The target was a MarR family transcriptional regulator from Rhodospirillales.

Target sequence: MSVQGTPDELVEILRETVVSLVRRDGPDLSARQLGVFLTVYLGEGPHTVRGLAEALNIGKPAITRALDRLEEFKLARRKINPADRRSVHVQRTTRGAALLREISVTMAEAANPQRTAGTPTGSQQGLKP

Starting minibinder sequence: PSFEEYEQRFLYLMRHEGDLRRLIAALEEVVAEMKVNLPDNPDAHEMIADIEELLVEYHAQAQ

Predicted complex (target, then binder):
């Protein structure tokens, strides 16, 4: 499997992925909110407001607003450390894992539409040794 | 198995199990095991409720 392509082909995959998500009427996230979401789910933890601010090079208030929005959709949860109430960790959720899966499957389909035309629902071609 | 081990198993399945029907079956096993092994764990109760909501959606997709 190859994710190689010209710059135009890669942008087309992104477009098809985003358009599919729009059509599904899922959570309407800004680019910043999506960036925070993907960093929480694909980056190594633990994630804190300060750590996310540093990683994304944006201010802590902007991270807090993005997390507020993600929590509205149950895509992230903030948990206060009982031993230090100023230490707030960002946790993944069941719903957030489901959104990441949806993005991943949609992007894979956009990158290889020929494969999805003949594939049974829920194909696992890459999971069988 | 601890709650954290069930969390890791769930995350692995969501990332790596591409067959929707096999994913449904595996998630049903996770829920059943958590109900037996973690009956008084409030985090497990919350995760079970969330997975059960996902399963309704996934069963509909598999129709």
């Amino acid at each position: 499997m190859s994710v190689q392509g010209t710059p135009d082909e890669l942008v087309e995959i992104l477009r098809e992925t985003v358009v599919s998500l729009v059509r599904r009427d899922g959570p309407d996230l800004s680019a910043r909110q999506l960036g925070v979401f993907l960093t929480v789910y694909l980056g190594e933890g633990p994630h804190t407001v300060r750590g996310l601010a540093e990683a994304l090079n944006i201010g802590k208030p902007a991270i807090t607003r993005a997390l507020d929005r993600l929590e509205e959709f149950k895509l992230a949860r903030r948990k206060i450390n009982p031993a230090d109430r100023r230490s707030v960790h960002v946790q993944r959720t069941t719903r957030g894992a489901a959104l990441l899966r949806e993005i991943s499957v949609t992007m894979a389909e956009a990158a290889n539409p020929q494969r999805t035309a003949g594939t049974p629902t829920g194909s696992q071609q890459g999971l069988k040794p | 198995p601890s709650f954290e081990e069930y969390e890791q198993r769930f995350l692995y399945l969501m990332r790596h199990e591409g067959d929707l029907r096999r994913l449904i079956a595996a998630l049903e096993e996770v829920v059943a095991e958590m109900k037996v092994n973690l009956p008084d764990n409030p985090d497990a109760h919350e995760m079970i409720a969330d997975i059960e909501e996902l399963l309704v959606e996934y069963h509909a997709q598999a129709q």

All structures and binding effects were computed rather than measured.

The first trial changed M to F at position 47, in helix 3 of the binder, and the complex was predicted to strengthen as a result. M47 had only grazed target T94, whereas F47 packed against it, suggesting that a rigid ring covered this threonine better than a flexible chain. The binder also shifted, gaining a backbone hydrogen bond from its G18 to target R101 and losing the salt bridge from its E53 to target R95. This variant replaced the starting design as the reference, the design on which further changes were made and judged.

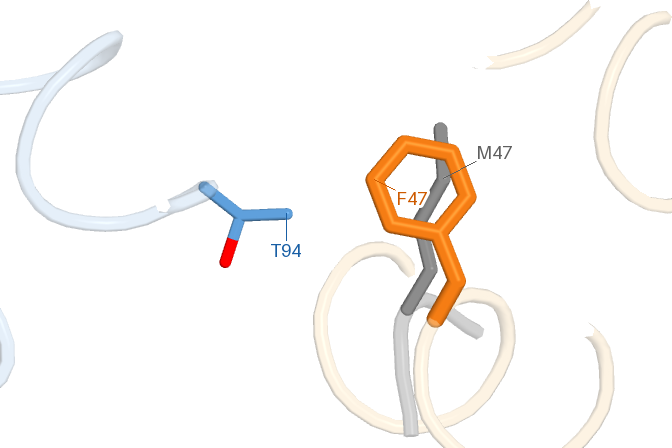
M to F at position 47 beside target T94, with the old side chain in gray, the new one in orange and target residues in blue. Only one of the repeated predictions is pictured each time, with dashes for its possible hydrogen bonds; the text counts only contacts that most of the models share.

Changing M to K at position 14, in helix 1, was predicted to be highly detrimental to binding relative to the reference. M14 had rested against target A97 and A98 and made a backbone hydrogen bond to target R101. The lysine variant could not be placed on the target with confidence. A positive charge was probably ill suited to a nonpolar pair of alanines next to an arginine.

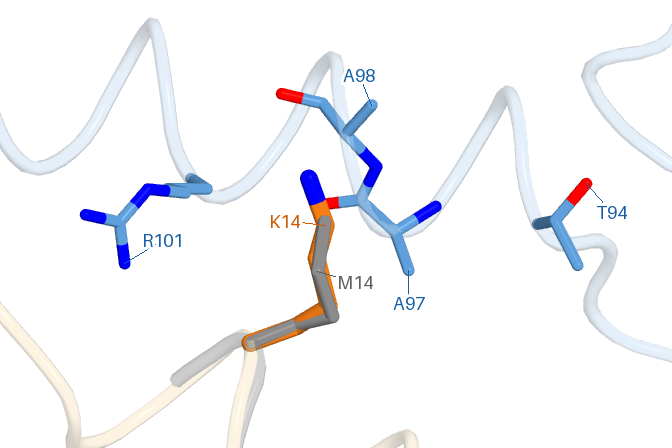
M to K at position 14, overlaid on the reference pose, with target T94, A97, A98 and R101.

R to M at position 15, in helix 1, appeared detrimental to modelled binding and was not kept. Both side chains lay against target L100, but the binder sat differently with methionine. The charged end of arginine may have helped to set the orientation, although the contacts alone did not explain the loss.

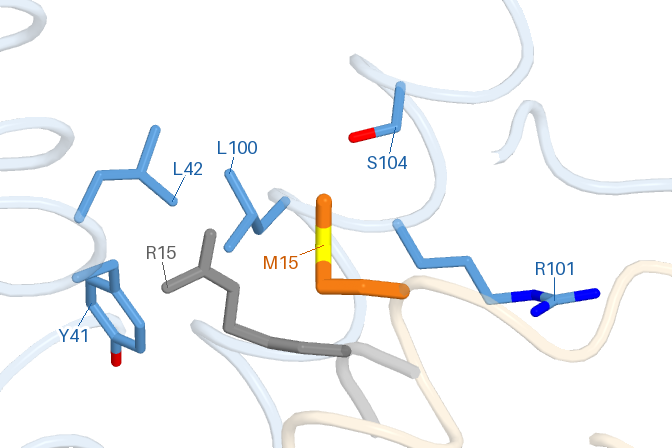
R to M at position 15, with target Y41, L42, L100, R101 and S104.

When E to Q at position 7 was assessed, the binder was predicted to perform like the reference. Neither residue at this helix 1 site made lasting contact with the target, which was consistent with the charge mattering little. E7 was retained.

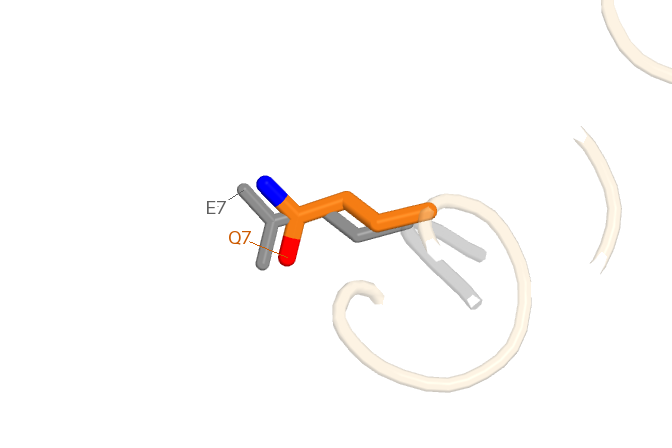
E to Q at position 7, with no target residue near enough to be drawn.

Judged against the reference, the variant with L to P at position 54, in helix 3, had a far looser predicted hold on the target. L54 had packed against target T94 and A98, while P54 made no persistent contact. The binder moved, losing both the hydrogen bond from its G18 to target R101 and the salt bridge from its E57 to target R95, although its E53 paired with R95 again. Proline lacks the amide hydrogen that a helix uses, so it may have distorted helix 3 as well as removing nonpolar contact.

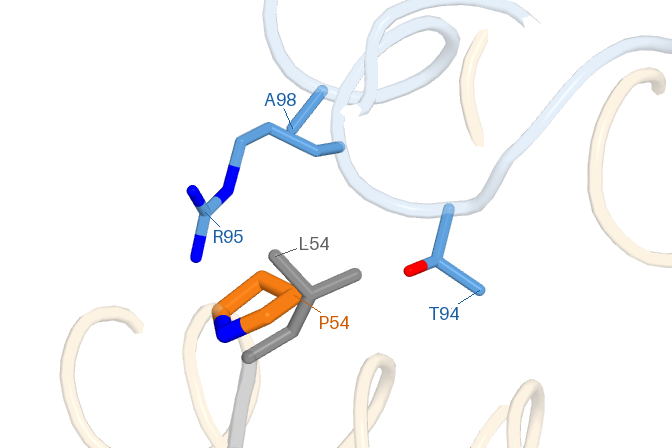
L to P at position 54, with target T94, R95 and A98.

With L to I at position 54, affinity was expected to sink below that of the reference. Like leucine, I54 touched target T94 and A98. Elsewhere, binder D50 gained a hydrogen bond to target T94, and binder G18 lost its bond to target R101. Isoleucine branches closer to the backbone and favors helices less than leucine, which may have altered the fit. L54 stayed in place.

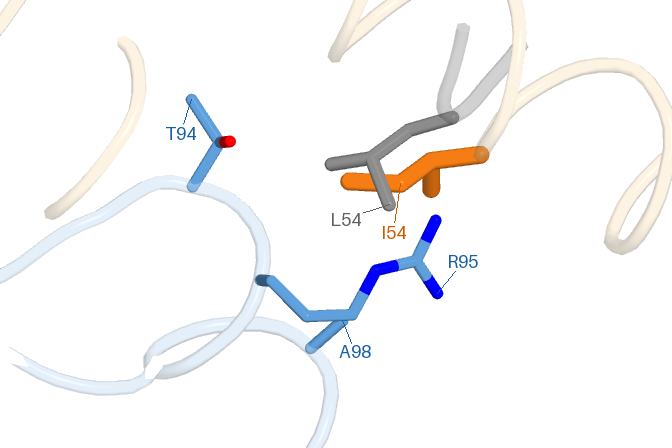
L to I at position 54, with target T94, R95 and A98.

Owing to a change of F to V at position 10, in helix 1, the modelled complex weakened greatly. The F10 ring had lain across target T94 and A97, whereas V10 had no stable contact with the target. Valine is also nonpolar, but it was probably too short to reach this surface.

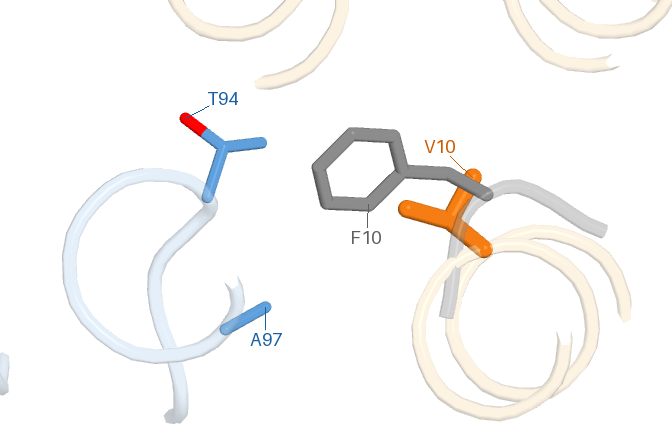
F to V at position 10, with target T94 and A97.

Relative to the reference, M to W at position 14 was expected to be very harmful to binding. No reliable bound arrangement emerged, so the new contacts were unknown. The bulky indole plausibly could not fit where methionine had lain against target A97 and A98, since such small residues let a partner helix approach closely.

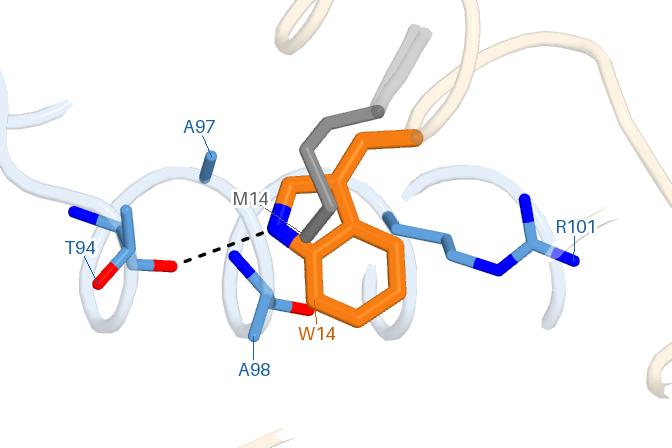
M to W at position 14, with target T94, A97, A98 and R101.

F to H at position 10 appeared strongly detrimental to predicted binding. H10 still met target T94 but no longer reached target A97, and binder F47 also lost its packing against T94. Taken with the valine result, this suggested that the site needed both the size and the nonpolar face of phenylalanine, which was retained.

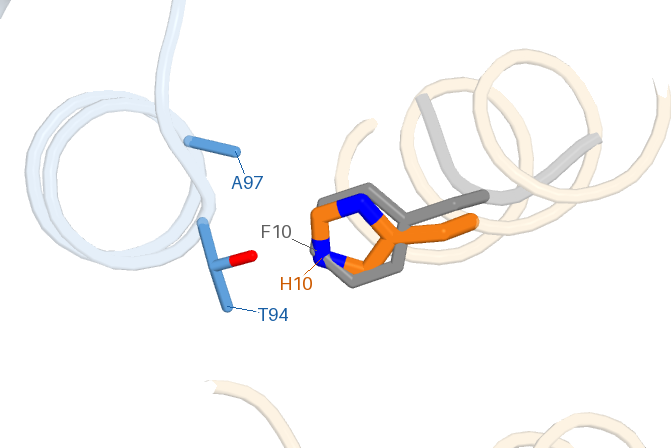
F to H at position 10, with target T94 and A97.

The next trial assessed M to Q at position 14; the binder was computed to underperform the reference. Q14 stayed against target A97 but gave up the contact with target A98 and the backbone hydrogen bond to target R101. Glutamine resembles methionine in length and flexibility, but its polar amide was probably a poorer partner for the alanine methyl groups.

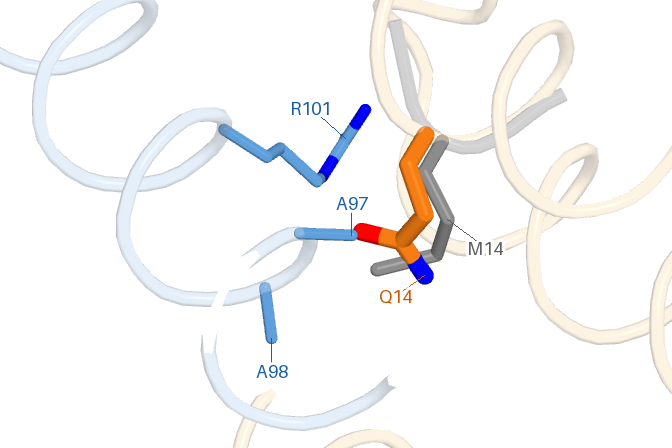
M to Q at position 14, with target A97, A98 and R101.

Compared with the reference, the variant with M to F at position 14 had a much looser modelled grip on the target. F14 packed against target A97, A98 and R101 but lacked the backbone hydrogen bond to R101. The binder repositioned, bringing its I51 onto target T94 and its E53 into a salt bridge with target R95, while its F10 came away from target T94 and A97. The rigid ring thus seemed to be accommodated only at the expense of neighboring packing.

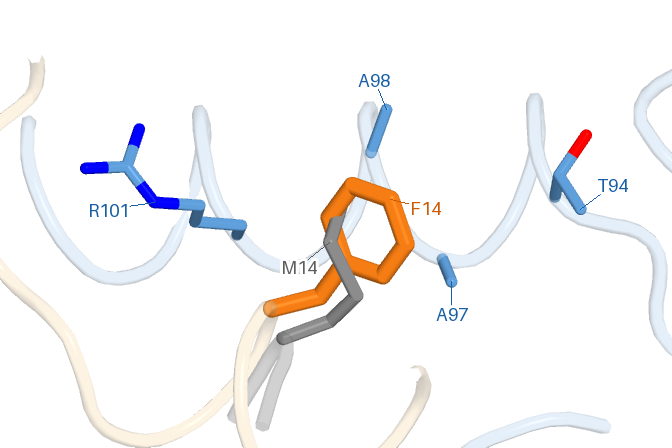
M to F at position 14, with target T94, A97, A98 and R101.

With E to D at position 17, in the loop after helix 1, predicted affinity stayed about level with the reference. Both residues formed a hydrogen bond to target R101 through the backbone, which presumably made side-chain length unimportant. The change was not carried forward.

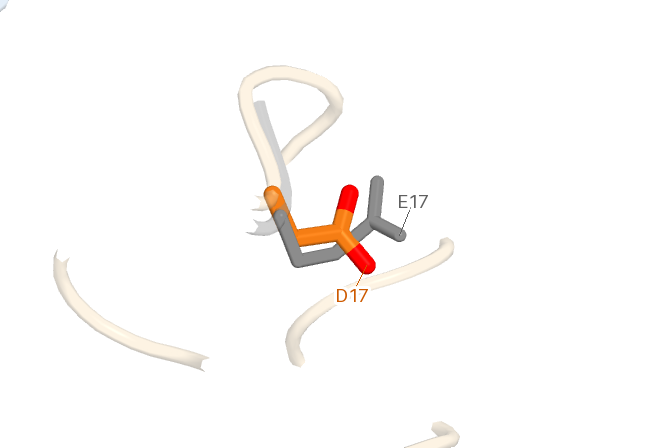
E to D at position 17, with no target residue near enough to be drawn.

After I to L at position 51, in helix 3, the complex was predicted to hold together much as before. Each isomer only brushed target T94, so moving the branch point probably altered little at the interface. The reference kept I51.

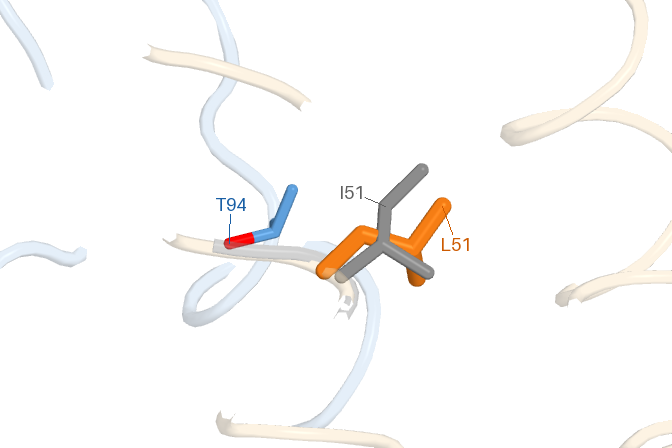
I to L at position 51, with target T94.

M to E at position 14 was computed to be severely detrimental to binding relative to the reference. E14 preserved the contact with target A97 and the backbone hydrogen bond to target R101, but lost the contact with target A98 and formed no salt bridge with the arginine. Glutamine had done less harm even without that hydrogen bond, which pointed to a cost of partly burying a charge. M14 remained.

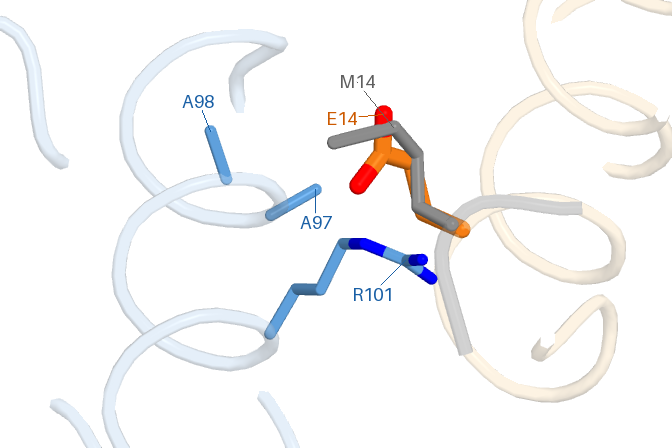
M to E at position 14, with target A97, A98 and R101.

L to F at position 11, in helix 1, appeared beneficial to predicted binding. L11 had made only glancing contact with target R92 and A97, whereas F11 packed against both and against target T93. The larger ring probably filled spare room where the target's loop runs into its helix. This variant, carrying both F11 and F47, became the reference.

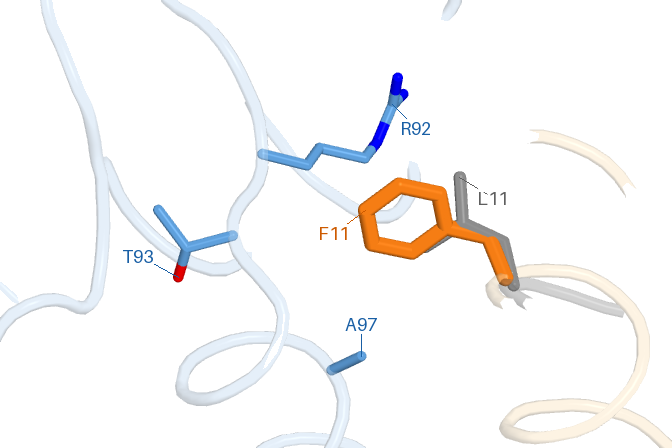
L to F at position 11, with target R92, T93 and A97.

When G to P at position 18 was assessed, the modelled binder performed like the new reference. This loop residue kept its backbone hydrogen bond to target R101, as proline can still accept one through its carbonyl. The loop seemed to tolerate the added rigidity without profiting from it, and G18 was retained.

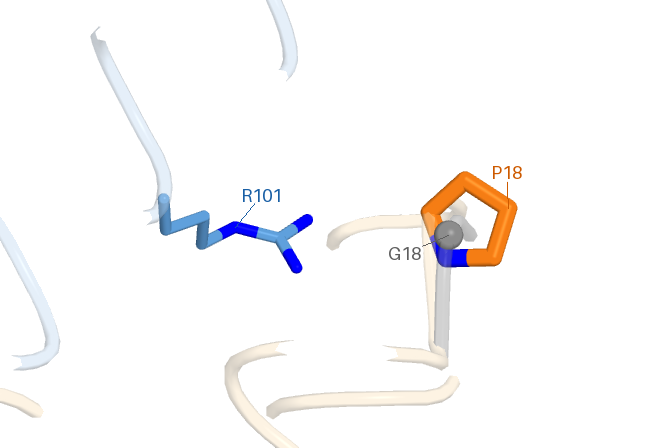
G to P at position 18, with target R101.

Judged against the reference, the variant with E to D at position 53, in helix 3, had a predicted hold that was neither firmer nor looser. E53 had scarcely reached target R95, and the shorter D53 made no sustained contact. With the starting salt bridge already absent from the reference, there was apparently little to lose. The change was not adopted.

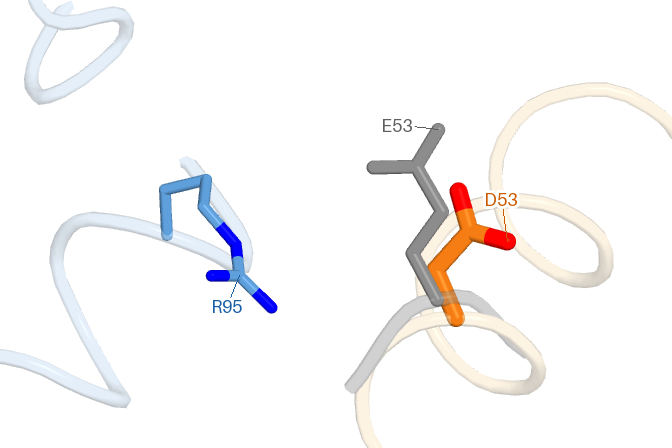
E to D at position 53, with target R95.

The best design overall combined M to F at position 47 with L to F at position 11. It was predicted to bind far better than the starting design, and its interface was modelled with confidence.

Final minibinder sequence: PSFEEYEQRFFYLMRHEGDLRRLIAALEEVVAEMKVNLPDNPDAHEFIADIEELLVEYHAQAQ

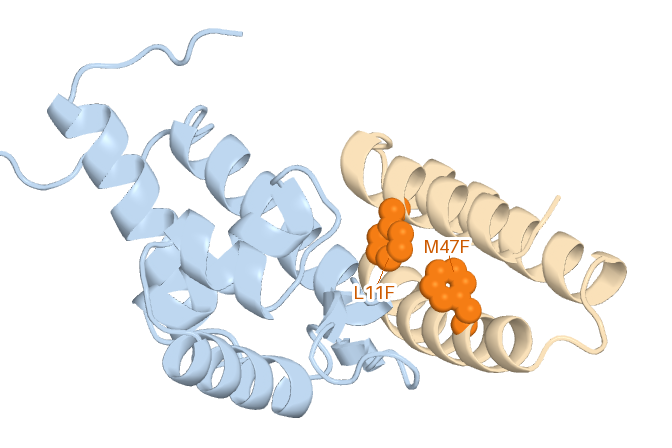
The whole final complex, with the target in pale blue, the binder in pale orange and the changed side chains, F11 and F47, as orange spheres.

Overall, the predictions favored a binder that covered the target's small helical residues T94, A97 and A98 with well-fitted nonpolar side chains. These were phenylalanine at binder positions 10, 11 and 47, with F11 extending to target R92 and T93, together with a flexible, uncharged methionine at 14 and leucine at 54. Arginine was preferred to methionine at binder position 15, against target L100.

Around this core, target R101 formed hydrogen bonds with the backbone of binder M14, E17 and G18, and the latter two positions each tolerated the replacement tried. The final model also placed binder L23 against target R101 and binder D50 against target T94, with salt bridges from binder E46 and E57 to target R77 and R95, respectively, although these binder positions were never varied. Conservative changes at binder positions 7, 51 and 53 made little difference. The predictions disfavored charged, polar or aromatic side chains at 14, smaller or more polar ones at 10, and isoleucine or especially proline at 54.